# Side-chain choices in a minibinder for a Bacillales amidase

The target is sporulation-specific N-acetylmuramoyl-L-alanine amidase from Bacillales.

Target sequence: MKKIMLDAGHGPATPGKRTPDGTLLEFAFNASVSAYAEKLLRAEGITVMKAHESGRDVPLAERVRKANSWGADAYISIHANAFGTGWNEANGIETYIYPRAQRQSELLAGHVQAALVSATGRKNRGVKRANFAVVRDTRMPAVLLECGFMTNRTEAGLLKNDRYRRQCASAIAFAVVNWYYGKGQ

Starting binder: MDLDKAIKEVEDAYKKYGSEKAFKATIKLLEALGKSGVPVDERFRIAFRIFKAFVKYRKKKKKKKQ

Computed backbone of the complex, before any changes:
């Protein structure tokens, strides 16, 4: 059984970052992409559980425990980025893994990063390393995706756009499915 | 890279090489589809269909050799 944990970063009461004009809250983007990705992954025969909920904020430790107890094969955290609080030129897509990430996290991150960049045409900021709880404390390959900058005028418009969200989801789902093929072979 | 060549590279990579080469070839296919004006969601639908056909092909070949 192929098991993927999807994690829309933040929550309904703690929505994360926002566009400088307040017209988009990060959780709205994260949850939307997660929902599209879930549908695509399930169509490929993958069992999906969500770390987040639409009705309450789920603490990071609880998200980690859900994934570890369920025995997910991979953990995918979906976010949108920001630099400061005002409009600026920071832009592009990056994927984070734990500084001492296992090889399968590195491979998964490479897959999702390449697919996201190809799908969106946004700047490739590469795979980076950071000490995030959801990539540190999960016991399976784990990645955190930053799908564009809410503080960039062009990307803010993309992040609000339903087509862009579907593009991100398609890239994520395809990358995960291909990663599984390589992992199980 | 033209579309037919990109499709062939993906096919060859899945048949002959490891998943990393096949994935890289698939990224080239997605880029070629984009240059041909194919919408992104359709690009991934095509890529998924090709991937699934080759997974099925690889399973048949593996069982036949056993």
């Amino acid at each position: 059984m192929k098991k993927i944990m999807l994690d829309a970063g933040h929550g309904p009461a703690t929505p994360g970052k926002r566009t400088p004009d307040g017209t988009l809250l990060e959780f709205a983007f994260n949850a939307s992409v997660s929902a599209y990705a879930e549908k695509l992954l399930r169509a490929e025969g993958i069992t999906v559980m969500k770390a987040h909920e639409s009705g309450r904020d789920v603490p990071l430790a609880e998200r980690v425990r859900k994934a570890n107890s369920w025995g997910a094969d991979a953990y995918i955290s979906i976010h949108a980025n920001a630099f400061g609080t005002g409009w600026n030129e920071a832009n592009g897509i990056e994927t984070y893994i734990y500084p001492r990430a296992q090889r399968q996290s590195e491979l998964l991150a490479g897959h999702v990063q390449a697919a996201l960049v190809s799908a969106t045409g946004r700047k490739n900021r590469g795979v980076k390393r950071a000490n995030f709880a959801v990539v540190r404390d999960t016991r399976m390959p784990a990645v955190l995706l930053e799908c564009g900058f809410m503080t960039n005028r062009t990307e803010a418009g993309l992040l609000k756009n339903d087509r862009y969200r579907r593009q991100c989801a398609s890239a994520i789902a395809f990358a995960v499915v291909n990663w599984y093929y390589g992992k199980g072979q | 890279m033209d579309l037919d060549k990109a499709i062939k590279e993906v096919e060859d990579a899945y048949k002959k090489y490891g998943s990393e080469k096949a994935f890289k070839a698939t990224i080239k296919l997605l880029e070629a589809l984009g240059k041909s004006g194919v919408p992104v969601d359709e690009r991934f639908r095509i890529a998924f269909r090709i991937f699934k056909a080759f997974v099925k092909y690889r399973k048949k070949k593996k069982k036949k050799k056993q």

Nothing here was tested at the bench: all structures and binding effects are model predictions.

## Design 1

The binder substitutions E20D, T26S and F51A are predicted to destabilize the complex relative to the start. On helix 3, F51 lies against target V177, N178 and Y181, which alanine no longer reaches. That lost packing is the likeliest cause, since S26 still meets target F174 and position 20 is peripheral either way. The start remains the incumbent.

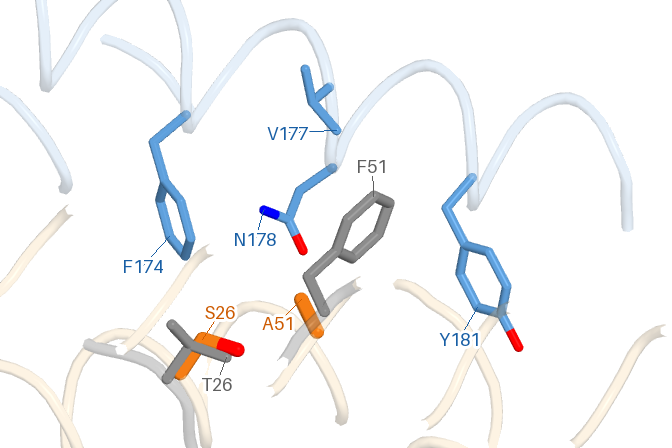
F51A and T26S near target F174, V177, N178 and Y181, with old side chains gray, new ones orange and target residues blue. Throughout, dashed lines are the polar contacts of just the one model drawn; the description keeps to bonds found in a majority of the models.

## Design 2

S19N, F23Y and L30M, all on helix 2, are predicted to stabilize the complex. Y23 keeps the ring contacts with target H111, F174 and N178, adds A175, and hydrogen-bonds to the H111 backbone. N19 extends from target Y181 to G182 and Q185, while flexible M30 reaches F174. Any of these gains could contribute, and this design becomes the incumbent.

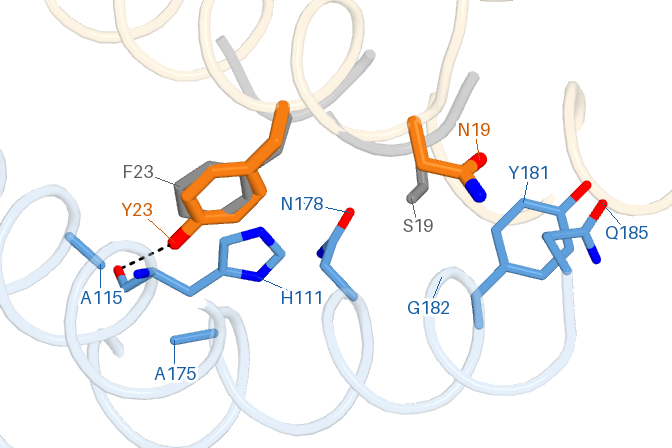
F23Y and S19N with target H111, A175, N178, Y181, G182 and Q185.

## Design 3

With E20D, Y23Q and V40E, the prediction is a strongly destabilized complex. No reliable binding mode emerges, so the new contacts are unknown. Plausibly, glutamine cannot replace the broad ring at 23, and glutamate puts a charge where valine nestles against target A119 and Q167.

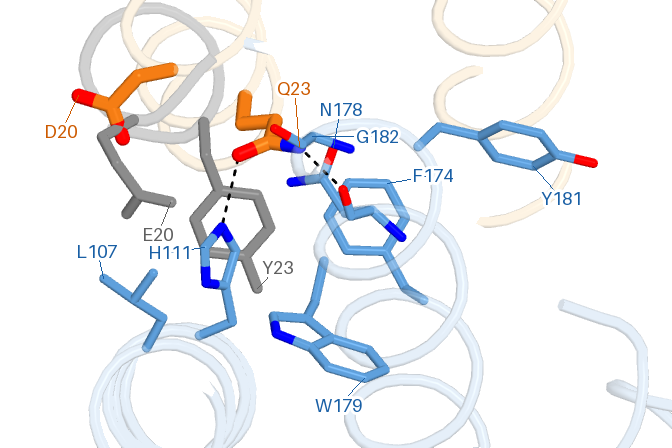
Y23Q and E20D with target L107, H111, F174 and N178.

## Design 4

R43A, A47I and V55L are predicted to destabilize the complex severely. I47 and L55 keep their target partners, F174 and Y181, but binder N19 and R58 stop packing against Y181, and binder E20 leaves target L107. Alanine already touches F174 from position 47, so a larger group may wedge the surfaces apart.

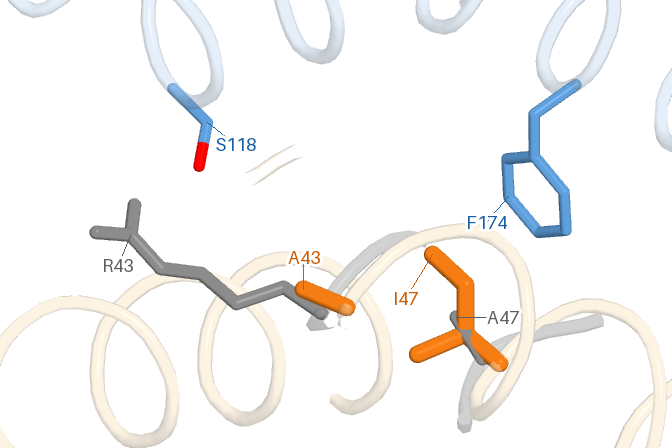
A47I and R43A beside target S118 and F174.

## Design 5

Together, E20N, F51L and F54Y are predicted to stabilize the complex. Leucine keeps position 51 hydrophobic, holding target V177 and N178 while trading Y181 for F174. N20 leaves target L107 to hydrogen-bond with the G182 backbone, and binder N19 gains hydrogen bonds to target N178. Y54 only grazes target Q185. The start of helix 2 appears better anchored, and this is the new incumbent.

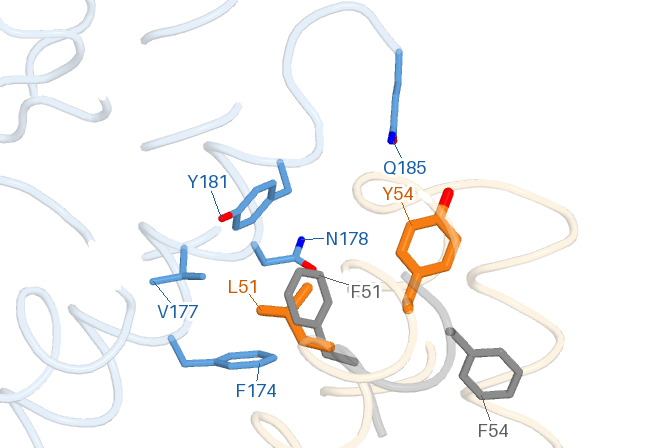
F51L and F54Y with target F174, V177, N178, Y181 and Q185.

## Design 6

A large predicted destabilization follows N19H, E31Y and R58F. H19 keeps only part of asparagine's hydrogen bonding to target N178 and Q185, F58 loses the bond to the target Y181 backbone, and Y31 stays marginal. Binder Y23 and L51 also shed contacts, hinting that the new rings disturb the wider fit.

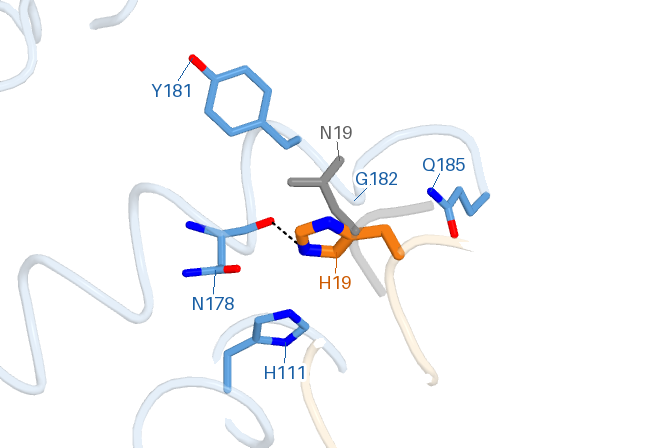
N19H among target H111, N178, Y181, G182 and Q185.

## Design 7

N19S, I27Y and F48Y are predicted to destabilize the complex. S19 bonds to the backbone of target N178 and G182 but loses Q185. Y27 spreads from target A114 onto A115, S118 and F174, while Y48 bonds to the F174 backbone and gives up A173 and V177. Binder Y23 loses its hold on F174, so the larger residue at 27 may be displacing it.

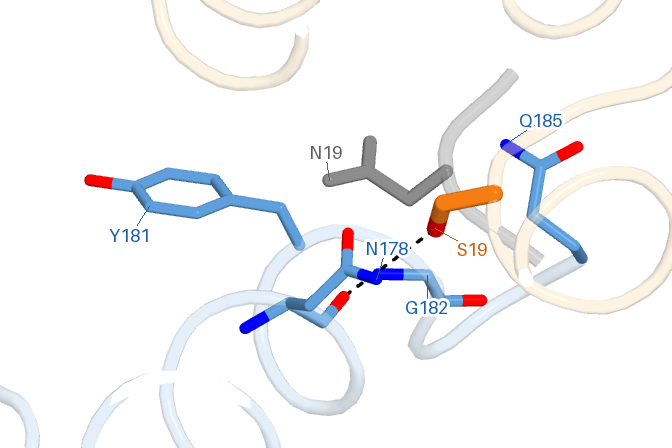
N19S with target N178, Y181, G182 and Q185.

## Design 8

The complex is predicted to be much less stable with Y23H, K52R and R58V. H23 retains most of tyrosine's contacts, and R52 preserves the salt bridge to target E44. V58 no longer engages the target, and binder N19 loses contacts with target Y181 and Q185. These changes do not clearly account for so large a drop.

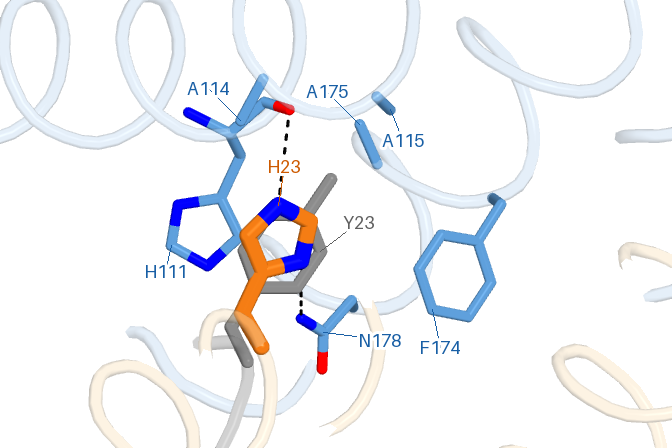
Y23H with target H111, F174, A175 and N178.

## Design 9

T26I, V40F and R58Q are predicted to destabilize the complex sharply, leaving no dependable pose. In the incumbent, T26 rests on target F174 and V40 on A119 and Q167. Crowding at either site is plausible, but cannot be separated from the change at 58.

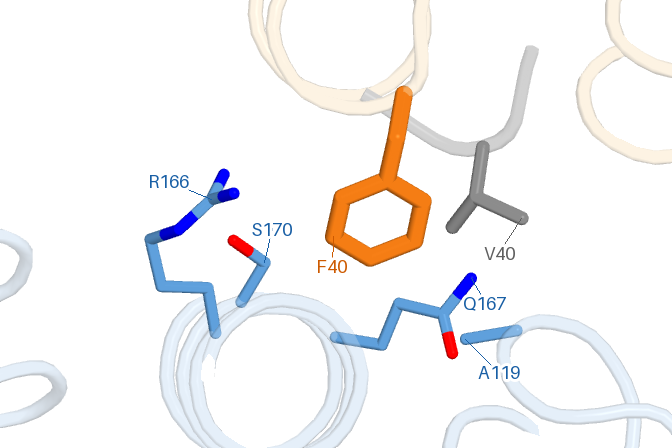
V40F near target A119, R166, Q167 and S170.

## Design 10

Combining Y23F, F44I and F48E is predicted to destabilize the complex greatly. The binder shifts: I44 abandons target A119, S170, A171 and F174 for R163, R166 and Q167, and E48 forms a salt bridge with target R166. F23 keeps most of its packing but lacks the hydroxyl. Placing a carboxylate where F48 covers nonpolar target A173, F174 and V177 probably drives the move.

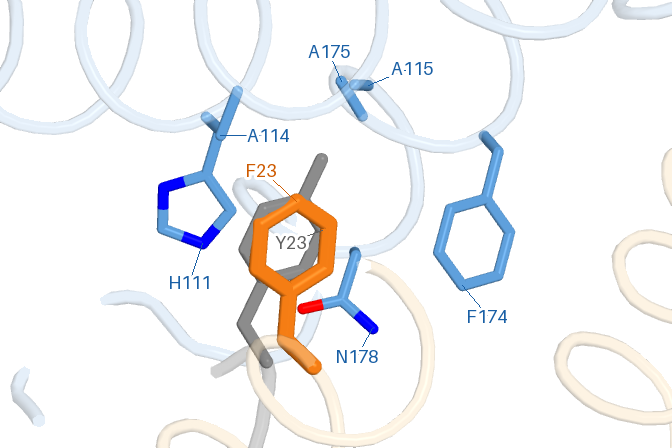
Y23F with target H111, F174, A175 and N178.

## Design 11

N19A, D41E and V55I are predicted to stabilize the complex. Glutamate, one carbon longer than aspartate, reaches target R163 to form a salt bridge. A19 keeps its backbone hydrogen bonds to target N178 and Q185, suggesting the asparagine side chain is dispensable. I55 stays on target Y181, and binder N20 and Y54 gain bonds to Q185. This design takes over as the incumbent.

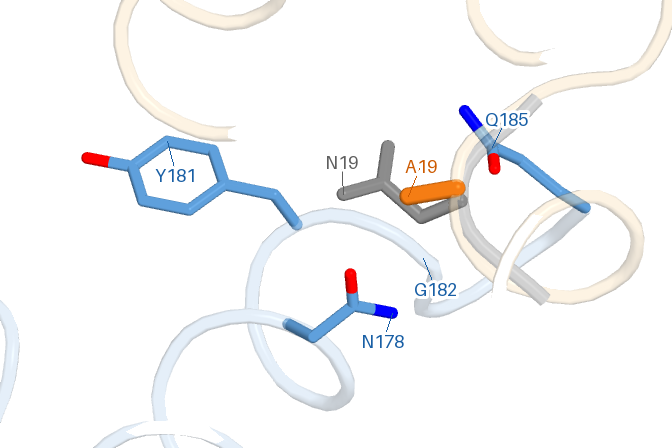
N19A with target N178, Y181, G182 and Q185.

## Design 12

Y23F, F44L and K52R leave predicted stability essentially unchanged. F23 loses the hydrogen bond to target H111 but still packs against H111, F174 and N178. L44 retains only target S170, and R52 keeps the salt bridge to target E44. Binder I27 and E41 pick up target S118 and Q167 respectively, perhaps offsetting the losses. The incumbent stays.

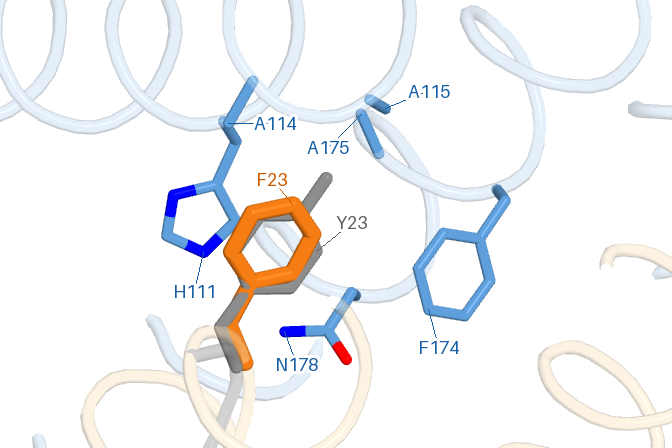
Y23F beside target H111, F174, A175 and N178.

## Design 13

G18M, A47M and R58L are predicted to destabilize the complex heavily. M47 still meets target F174, and L58 swaps a hydrogen bond for packing on target Y181. Binder A19, however, loses both backbone bonds to the target. Bulk at 47 may again force the surfaces apart, or replacing the flexible loop glycine may reposition helix 2.

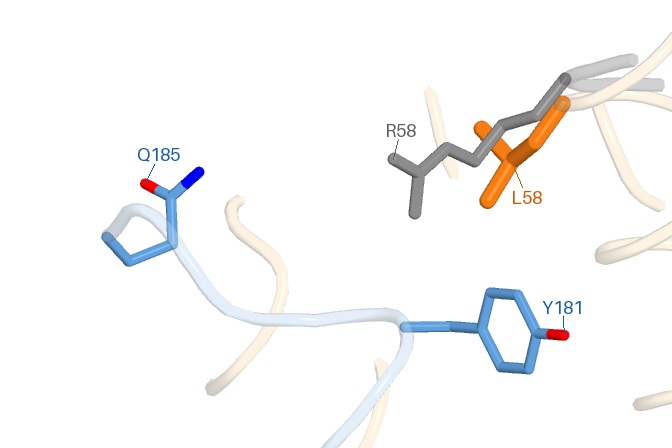
R58L near target Y181 and Q185.

## Design 14

For Y23F, E31D and F44L, predicted stability is about level with the incumbent, which is kept. F23 retains all of tyrosine's packing without its hydrogen bond, again suggesting that the ring matters more than the hydroxyl. L44 touches only target S170, while D31 turns a glancing contact with target S118 into a hydrogen bond.

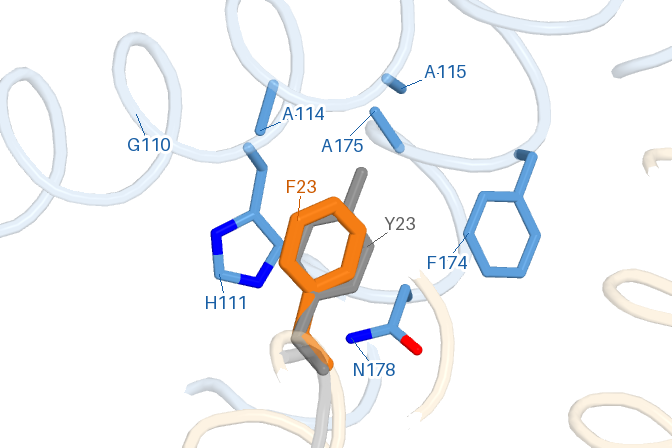
Y23F among target H111, A114, F174, A175 and N178.

## Design 15

E31D, V38A and V40A are predicted neither to stabilize nor to destabilize the complex appreciably. A40 still fits against target A119 and Q167, and loop position 38 stays out of contact. Binder D31 and R43 bond to target S118, possibly compensating as binder E41 loses its salt bridge to target R163. The incumbent holds.

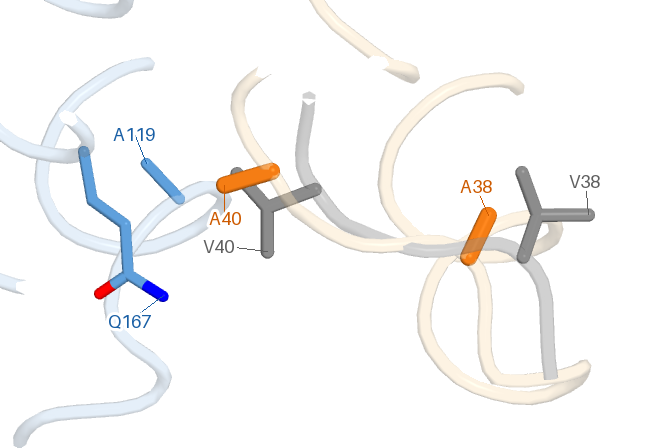
V40A and V38A with target A119 and Q167.

## Design 16

R43E, K52P and I55L bring a major predicted destabilization, with no trustworthy docking geometry. Proline is the leading suspect: it cannot make lysine's salt bridge to target E44, and its missing backbone NH is likely to disrupt helix 3. The charge reversal at 43 and leucine at 55 could also contribute.

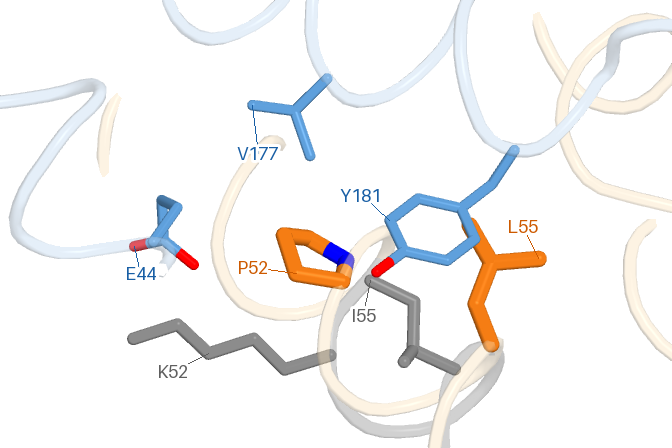
I55L and K52P, overlaid on the incumbent's pose, with target E44, V177 and Y181.

## Design 17

E41D, K52R and R58E make little difference to predicted stability, so the incumbent stands. R52 maintains the salt bridge to target E44, whereas D41 loses target R163 and E58 loses the Y181 backbone. Neither lost interaction seems essential, so losing R58 alone is unlikely to explain the earlier large drops.

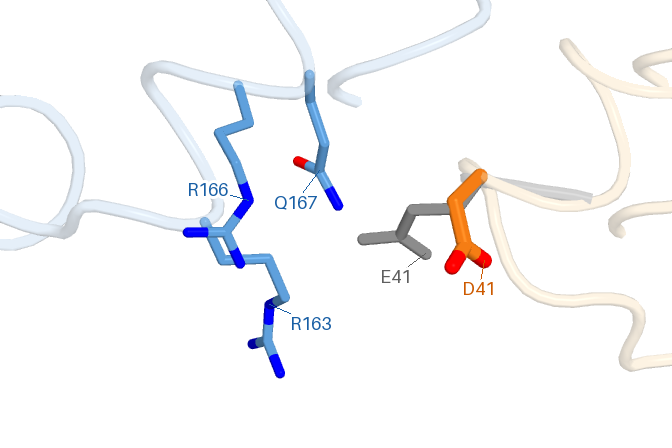
E41D near target R163, R166 and Q167.

## What the predictions favor

The best overall is design 11, predicted to form a far more stable complex than the start, with a confidently modelled interface. It carries S19A, E20N, F23Y, L30M, D41E, F51L, F54Y and V55I.

Final binder: MDLDKAIKEVEDAYKKYGANKAYKATIKLMEALGKSGVPVEERFRIAFRILKAYIKYRKKKKKKKQ

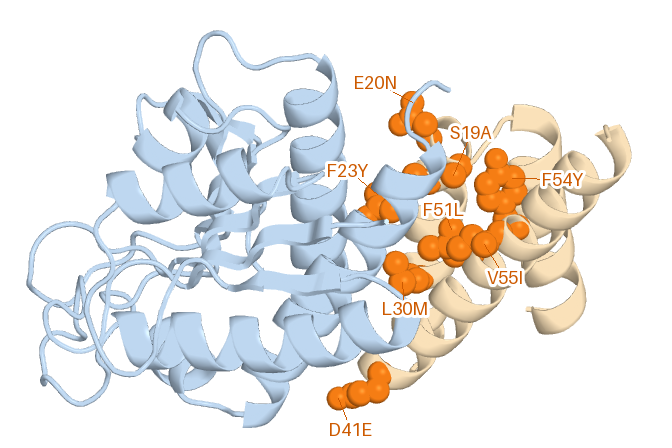
The whole final complex, with the target pale blue, the binder pale orange and side chains that differ from the start as orange spheres.

Because substitutions come in groups, individual preferences are inferences. The predictions favor a hydrophobic face built around target F174 and V177. On the binder, that means tyrosine or phenylalanine at 23, phenylalanine at 48, leucine at 51, and phenylalanine or leucine at 44. Close-fitting positions favor compact residues: alanine at 47, threonine at 26, and valine or alanine at 40.

At the edges, the favored arrangement has binder A19 and N20 making backbone hydrogen bonds to the target's N178 to Q185 stretch, I55 on target Y181, and lysine or arginine at 52 opposite target E44. The polar contacts of binder E41 and R58 look optional.

The predictions argue against enlarging binder positions 40 and 47, trimming 51 to alanine, putting charge at 40 or 48, and introducing proline into helix 3.